The starting design is a 65-residue minibinder that lays two helices against a phage tail assembly protein from Cyanophyceae. All structures and outcomes described here are computed predictions, and none comes from an experiment.

Target: MSEDFRSEFPFTLPRGLLDDQGQLHKKGMMRLATARDEMAVQNDSRVQENPAYGVLVMLARVITRLGTLAPLTPELLESLFTRDIGYLRELYNRLNQQGNAHIPAQCPYCSNQFAVELALSGES

Starting binder: SFENEVKKILNLYAFLKKYENFKNYTRREIEEAIERGASEEEIEEILEDFGEHLKHMIEEFRRAQ

Predicted starting complex, target first:
């Protein structure tokens, strides 16, 4: 089977999300984002008040599975360690902007970290 | 007050229950890793992750008291 194309991509969080019952959730799936997802993020009232919340709203939309957790909401993702958020942002960027190898790597919060984070993540 | 004391005891029970479950999860993960022939480094990573989560749990517990 030459099935290199896919619409969902597996991932494993570096730290994982520990739920209130003491279960750790590290493995998940992320789908590609659409324009509808971007519109939903822009229209979210929490994002309009604090644009930084947009990463959580988008991740909650595009992560289709994280362990056995349901529902996956931005509020649930607030519990992630920053290392896990950084990992997920890099994965998101790779999946949704990978066709543009020349997309600027400048991040408002972590300029040049993408290249370094990829090297550290790739070593695992 | 009596209500404050009861609340502190309930918080302690919740913390201990969460800790016990997480400890058992981590033990199973380590046992499975050993069965796979995991390296010493892989097992150390599991323990490091356990420690980081535990540190966070303790901080949350302190704030709830």
């Amino acid at each position: 089977m030459s099935e290199d194309f896919r619409s969902e991509f597996p991932f494993t969080l570096p730290r994982g999300l520990l739920d209130d019952q003491g279960q750790l959730h590290k493995k998940g799936m992320m789908r590609l984002a659409t324009a509808r997802d971007e519109m939903a993020v822009q229209n979210d009232s929490r994002v309009q008040e604090n644009p930084a919340y947009g990463v959580l709203v988008m991740l909650a939309r595009v992560i289709t599975r994280l362990g056995t957790l349901a529902p996956l909401t931005p509020e649930l993702l607030e519990s992630l360690f920053t290392r896990d958020i950084g990992y997920l942002r890099e994965l998101y960027n790779r999946l949704n902007q990978q066709g543009n190898a020349h997309i600027p790597a400048q991040c408002p919060y972590c300029s040049n970290q993408f290249a370094v984070e990829l090297a550290l993540s790739g070593e695992s | 007050s009596f209500e404050n004391e009861v609340k502190k005891i309930l918080n302690l029970y919740a913390f201990l229950k969460k800790y016990e479950n997480f400890k058992n999860y981590t033990r199973r993960e380590i046992e499975e890793a050993i069965e796979r022939g995991a390296s010493e480094e892989e097992i150390e990573e599991i323990l490091e992750d356990f420690g980081e989560h535990l540190k966070h749990m303790i901080e949350e517990f302190r704030r709830a008291q």

On binder helix 1, K18, N21, F22 and Y25 cover the target's strands and connecting turn from L18 to L24. On helix 2, H53 hydrogen-bonds to the backbone of target R15 and G16 while touching target L18, L24 and F81. Around it, binder D49 forms salt bridges with target R15 and K26, and binder E52, H56 and M57 rest against target R15, F81 and L18, respectively.

Each step edits the incumbent, the best design so far. Residues belong to the binder unless marked as the target's.

## Step 1: F22Y/H56E

Q: F22 lies against target L18, G22 and L24, and H56 against target F81. How does F22Y/H56E fare?

A: It ranks far worse, and the binder cannot be placed reliably. A hydroxyl and a carboxylate may both be costly beside hydrophobic side chains, but their effects cannot be separated.

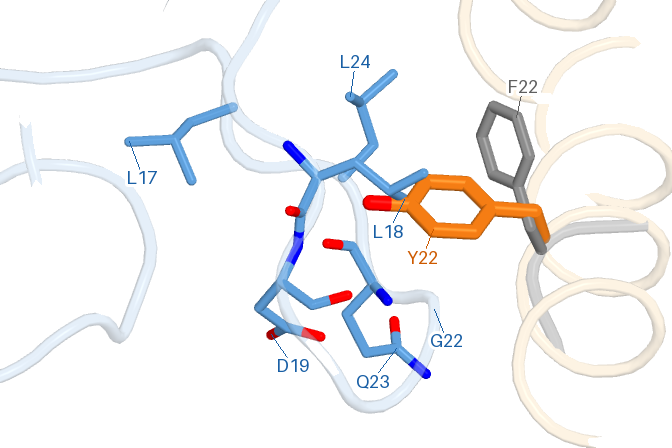
F22Y overlaid on the incumbent's pose near target L18, G22 and L24, with the old side chain gray, the new one orange and target residues blue. These views use one predicted model apiece and draw its polar contacts as dashes; only those that persist from model to model count as bonds in the text.

## Step 2: F22L/Y25W/R28S/H53E

Q: F22, Y25 and H53 all touch target L24, while R28 has no lasting contact. What comes of F22L/Y25W/R28S/H53E?

A: Predicted affinity decreases sharply, with no dependable binding arrangement. Burying a charge at position 53 is one plausible cause among the four edits.

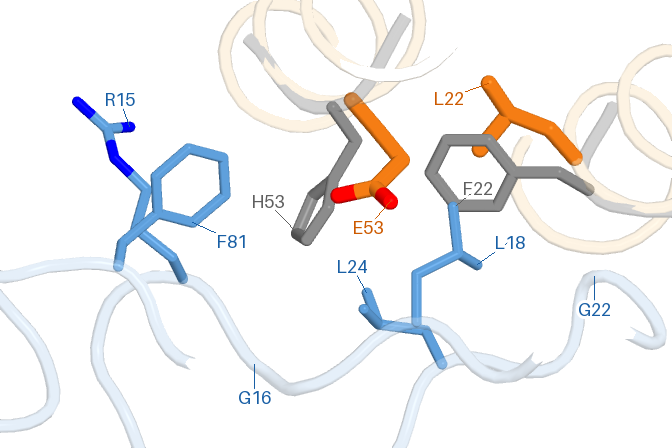
H53E and F22L overlaid on the incumbent's pose, with target R15, L18, L24 and F81.

## Step 3: K18H/H53W

Q: K18 rests on target L18 and D20, and H53 bonds to the target backbone. What does K18H/H53W do?

A: It comes out far behind in the prediction, and its placement is uncertain. Tryptophan may be too bulky for the histidine's site, though K18H could also contribute.

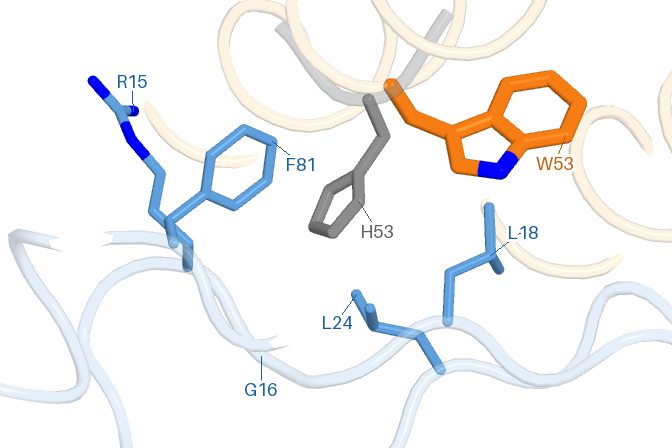
H53W superimposed on the incumbent's pose among target R15, G16, L18, L24 and F81.

## Step 4: K17F/K18Q/F22L/I34V

Q: K17 grazes target Q21, K18 and F22 share target L18, and I34 has no regular partner on the target. How does K17F/K18Q/F22L/I34V compare?

A: It is predicted to bind far worse, so the starting design remains the incumbent. No trustworthy pose emerges, and disturbed packing around target L18 is only a guess at the cause.

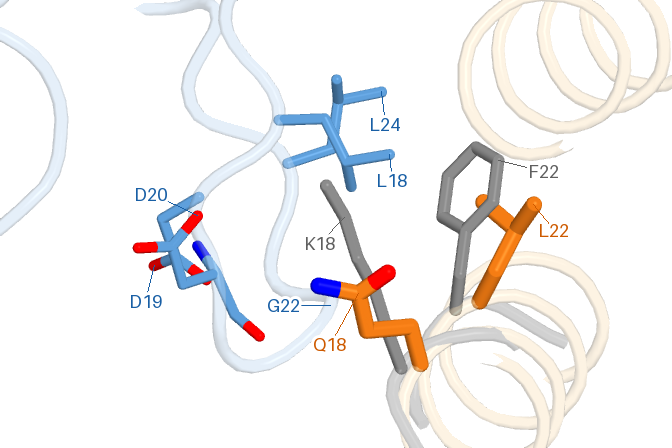
K18Q and F22L overlaid on the incumbent's pose beside target L18, D20, G22 and L24.

## Step 5: N21G/E44L

Q: N21 hydrogen-bonds to the backbone of target Q21 and leans on target G22, while E44 makes no consistent contact. What follows from N21G/E44L?

A: The variant ranks better and becomes the incumbent. G21 only skims target Q21, G22 and Q23, E52 eases off target R15, and H53 loses its bond to target G16. However, F22 now shows a backbone-to-backbone hydrogen bond with target G22. Glycine may let the helix approach the turn more closely, although E44L is not tested separately.

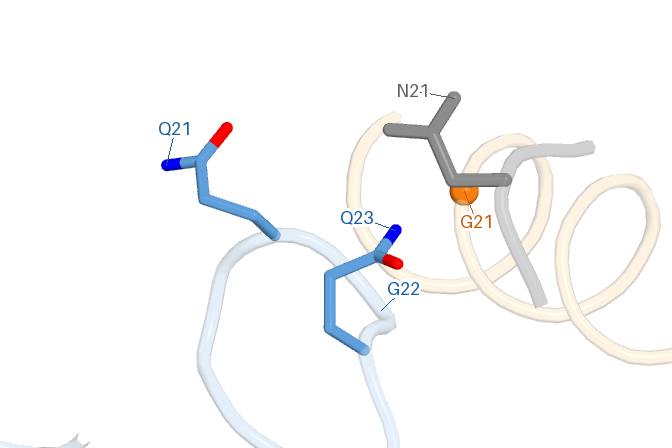
N21G beside target Q21, G22 and Q23.

## Step 6: F22H/H53T

Q: F22 covers target L18, G22 and L24, and H53 bonds to the backbone of target R15. Where does F22H/H53T land?

A: It lands far behind in the prediction, without a settled pose. Histidine is more polar than phenylalanine, and threonine is probably too short to reach the target backbone.

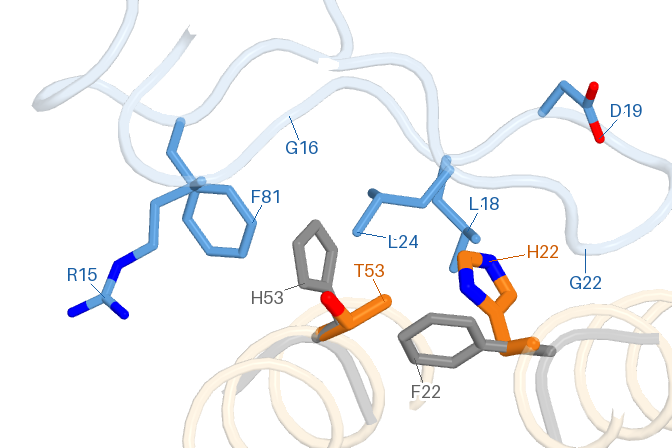
H53T and F22H overlaid on the incumbent's pose near target R15, L18, L24 and F81.

## Step 7: K18N/G21N/D49V/H56W

Q: K18 contacts target L18 and D20, G21 skims the target's turn, D49 pairs with target R15, and H56 meets target F81. What happens with K18N/G21N/D49V/H56W?

A: Predicted affinity decreases greatly, and the binder's position is unresolved. The edits undo the glycine, remove a salt-bridging charge and reshape two packing residues, so several causes are plausible.

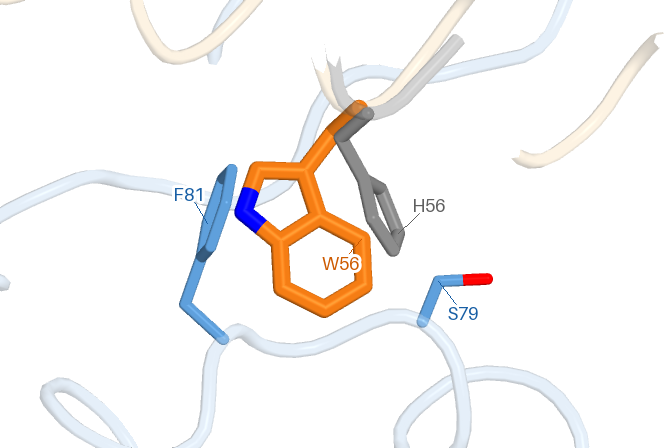
H56W superimposed on the incumbent's pose beside target S79 and F81.

## Step 8: K17Q/E52A

Q: K17 brushes target Q21, and E52 brushes target R15 and F81. How does K17Q/E52A rank?

A: It ranks about the same and is not kept. Q17 has no lasting contact, and A52 retains the same faint ones, suggesting that neither original side chain contributes much here.

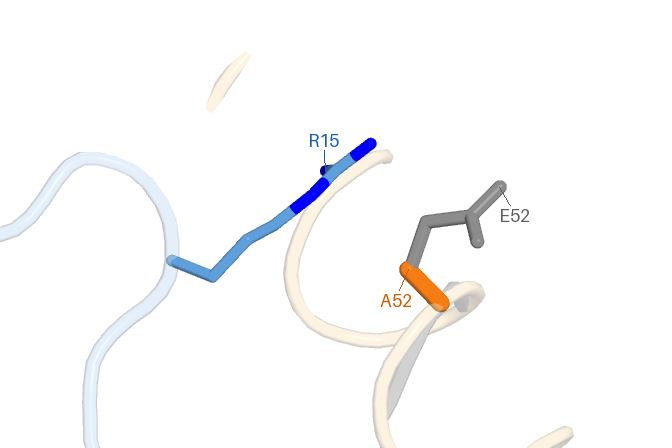
E52A near target R15, with the incumbent overlaid on the new pose.

## Step 9: K18T/F22L/Y25I/H53I

Q: K18 touches target L18 and D20, while F22, Y25 and H53 gather around target L24. What is the effect of K18T/F22L/Y25I/H53I?

A: The design is predicted to bind far worse and finds no reliable placement. Hydrophobicity alone seems insufficient, since the aliphatic replacements offer neither flat rings nor side-chain hydrogen bonds.

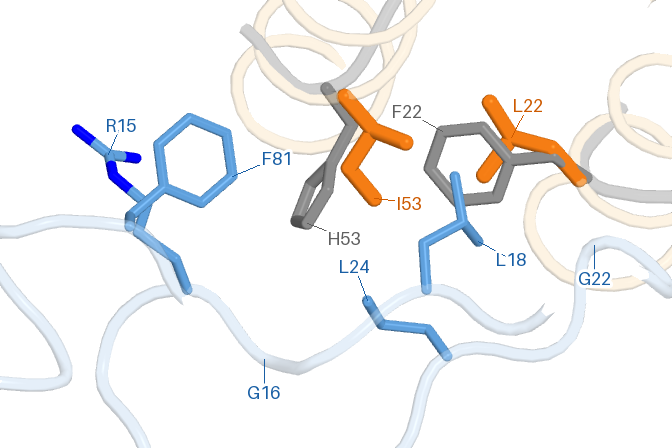
H53I and F22L overlaid on the incumbent's pose among target R15, L18, L24 and F81.

## Step 10: Y25L/H53M

Q: Y25 and H53 hydrogen-bond to the backbone of target L24 and R15, respectively. What does Y25L/H53M bring?

A: It ranks far worse, and the binder shifts. L25 meets target L24 and F81, M53 meets target F81, and both hydrogen bonds disappear, as do F22's contacts with target G22 and L24. New polar links from K17, K18 and E29 to target Q21, D20 and R15 apparently cannot make up for the disrupted center.

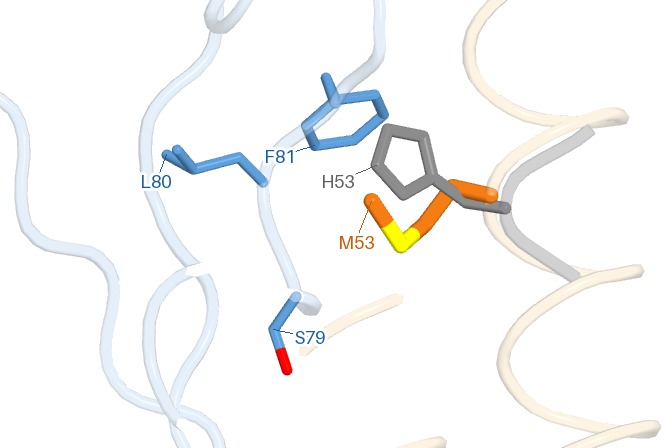
H53M near target S79, L80 and F81, with the incumbent overlaid on the new pose.

## Step 11: K18H/D49A

Q: K18 lies along target L18 and D20, and D49 forms a salt bridge with target R15. How does K18H/D49A turn out?

A: Predicted affinity decreases steeply, leaving no credible pose. Histidine may lack lysine's flexible reach, and alanine offers arginine no polar partner. Either could be responsible.

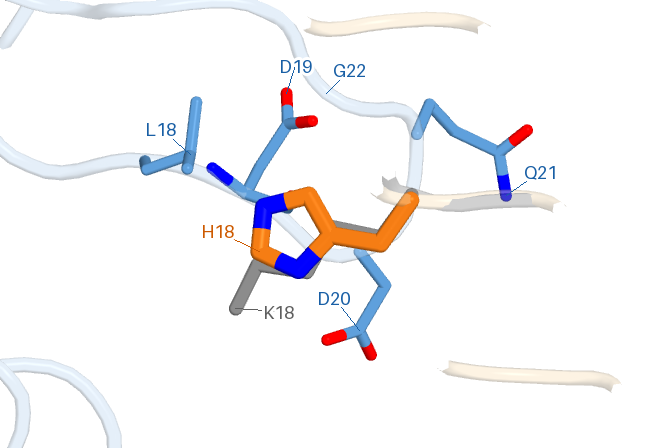
K18H superimposed on the incumbent's pose beside target L18 through G22.

## Step 12: N4S/G21N/F22L/F61L

Q: G21 skims the target's turn and F22 spans target L18, G22 and L24, while N4 and F61 lack steady contacts. What about N4S/G21N/F22L/F61L?

A: It comes out far behind in the prediction. N21 regains its bond to target Q21, and E29 pairs with target K26, but L22 reaches only target L18 and lacks the backbone bond to target G22. Those losses probably outweigh the gains, consistent with the poor showing of every variant that replaces F22.

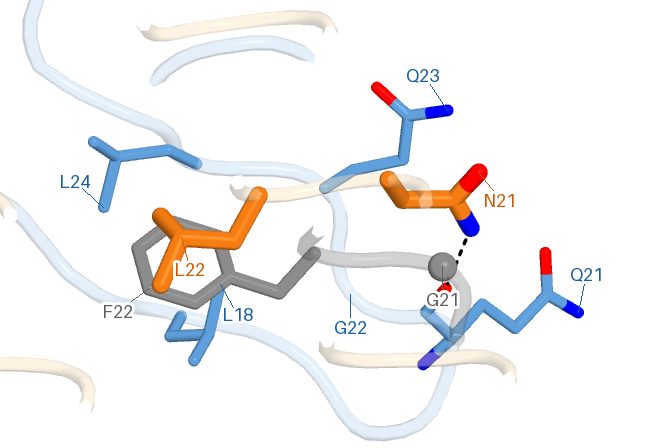
F22L and G21N with target L18, Q21, G22, Q23 and L24.

## Step 13: K17D/Y25W/E45N/E52L

Q: Y25 rests on target Q23 and L24 and bonds to the latter's backbone. K17 grazes target Q21, E52 grazes target R15 and F81, and E45 has no stable contact. How does K17D/Y25W/E45N/E52L do?

A: Predicted affinity increases, and all four edits enter the incumbent. W25 keeps the packing without the hydrogen bond, L52 settles against target R15, and D49 switches its salt bridge from target R15 to K26. D17 and N45 make no steady contacts. Leucine may suit the arginine's hydrocarbon stem, but no edit can be credited alone.

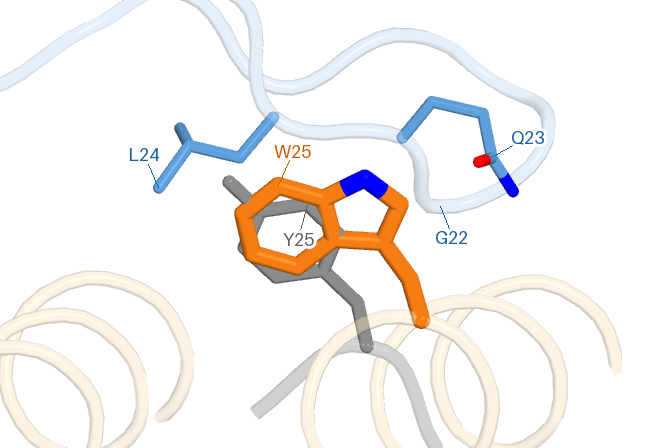
Y25W beside target G22, Q23 and L24.

## Step 14: L52E/H56R

Q: L52 leans on target R15, and H56 on target F81. What results from L52E/H56R?

A: Predicted affinity is essentially unchanged, and the incumbent stays. Both new residues keep those contacts, R56 and H53 gain hydrogen bonds to the backbone of target S79 and G16, and D49 pairs again with target R15. The added polar contacts may only repay the cost of displacing water.

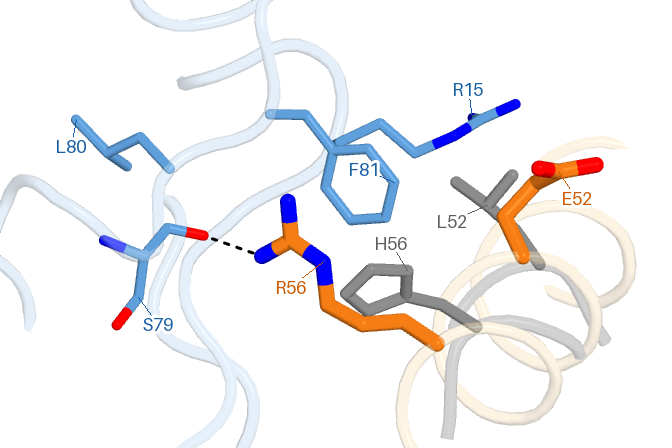
H56R and L52E with target R15, S79, L80 and F81.

## Step 15: W25Y/D49T

Q: W25 covers target Q23 and L24, while D49 touches target L24 and pairs with target K26. Where does W25Y/D49T rank?

A: It ranks better and takes over as the incumbent. Y25 restores the bond to the backbone of target L24, and T49 both touches and hydrogen-bonds to target R15. E29 and E48 gain salt bridges with target K26 and R15, and H53 regains its bond to target G16. The benefit plausibly comes from this whole network, with each edit's share unknown.

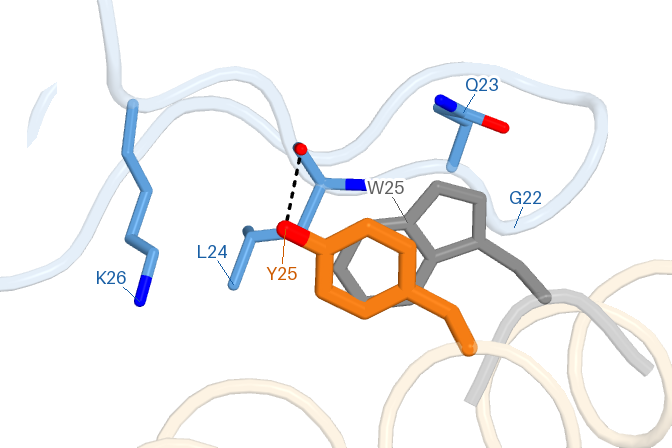
W25Y near target G22, Q23, L24 and K26.

## Step 16: G21N/Y25E/L52E/F61L

Q: G21 brushes target Q21 and G22, Y25 covers target Q23 and L24, L52 meets target R15, and F61 has no lasting contact. What does G21N/Y25E/L52E/F61L yield?

A: The variant is predicted to bind far worse and cannot be positioned with confidence. Trading a ring for a charge beside target L24 is a likely cause, as is losing the glycine. L52E is less suspect, given step 14.

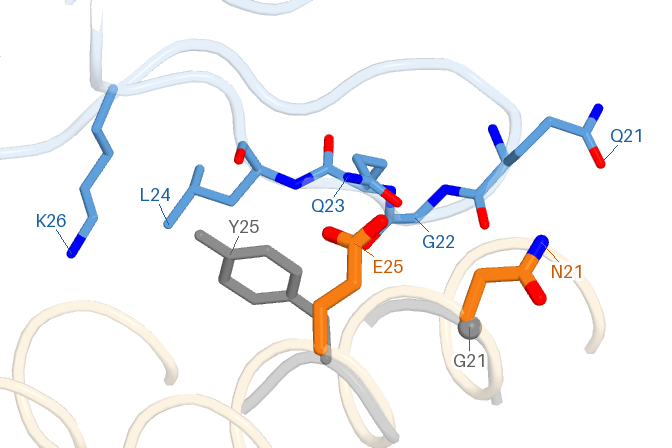
Y25E and G21N overlaid on the incumbent's pose near target Q21 through L24 and K26.

## Step 17: G21Q/N45D/E48M/L52Y

Q: G21 lightly touches the target's turn, while N45, E48 and L52 engage target R15 through a hydrogen bond, a salt bridge and packing. How does G21Q/N45D/E48M/L52Y compare?

A: It ranks worse and is dropped. D45 forms a salt bridge with target R15 as M48 loses one, and Y52 touches target R15 and F81. Binder Q21 only grazes the turn, and F22 loses its backbone bond to target G22. That fits the idea that a side chain at position 21 holds the helix away, without proving it.

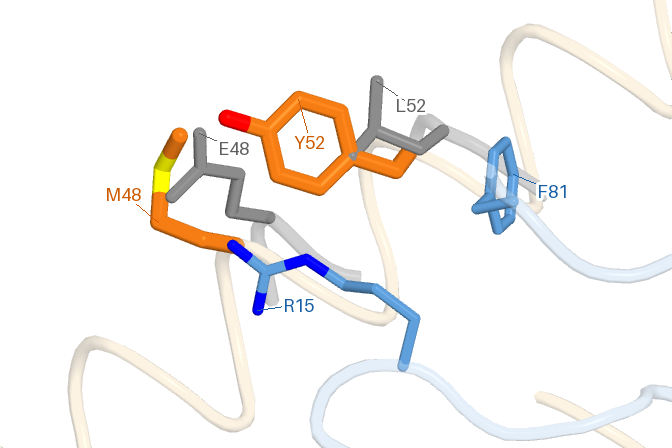
L52Y and E48M with target R15 and F81.

## The resulting design

The best design is the incumbent from step 15, which carries K17D/N21G/E44L/E45N/D49T/E52L. It ranks far better than the start, and its interface is predicted with confidence.

Final binder: SFENEVKKILNLYAFLDKYEGFKNYTRREIEEAIERGASEEEILNILETFGLHLKHMIEEFRRAQ

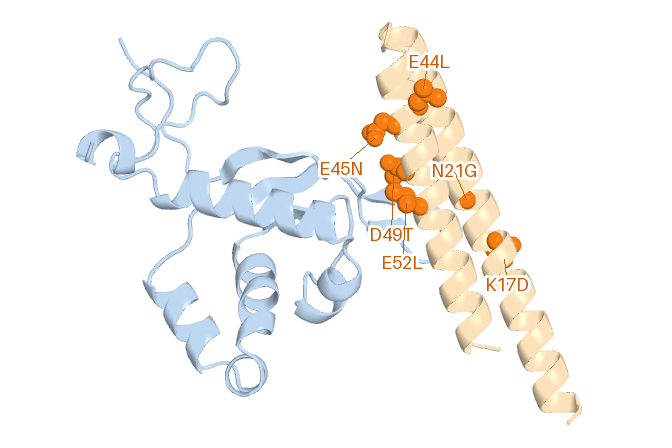
The final complex, with the target pale blue, the binder pale orange and side chains that differ from the start as orange spheres.

## What this target wants

The predictions favor a cluster of rings over target L18 and L24 that also hydrogen-bonds to the target backbone: phenylalanine at 22, histidine at 53 and tyrosine at 25, where tryptophan is also tolerated. The long side chains of K18 and M57 complete the cover of target L18, although M57 is never varied. Glycine is favored at 21, probably because it lets the two backbones meet.

At the rim, the favored arrangement surrounds target R15 with polar N45 and T49, acidic E48 and nonpolar L52, while E29 pairs with target K26. Positions 17 and 52 accept several kinds of side chain.

The predictions argue against replacing K18, F22 or H53, removing the ring at 25, or restoring a side chain at 21, though each warning rests on combined edits. Extra polar contacts at the rim do not rescue predicted affinity when the central packing is lost.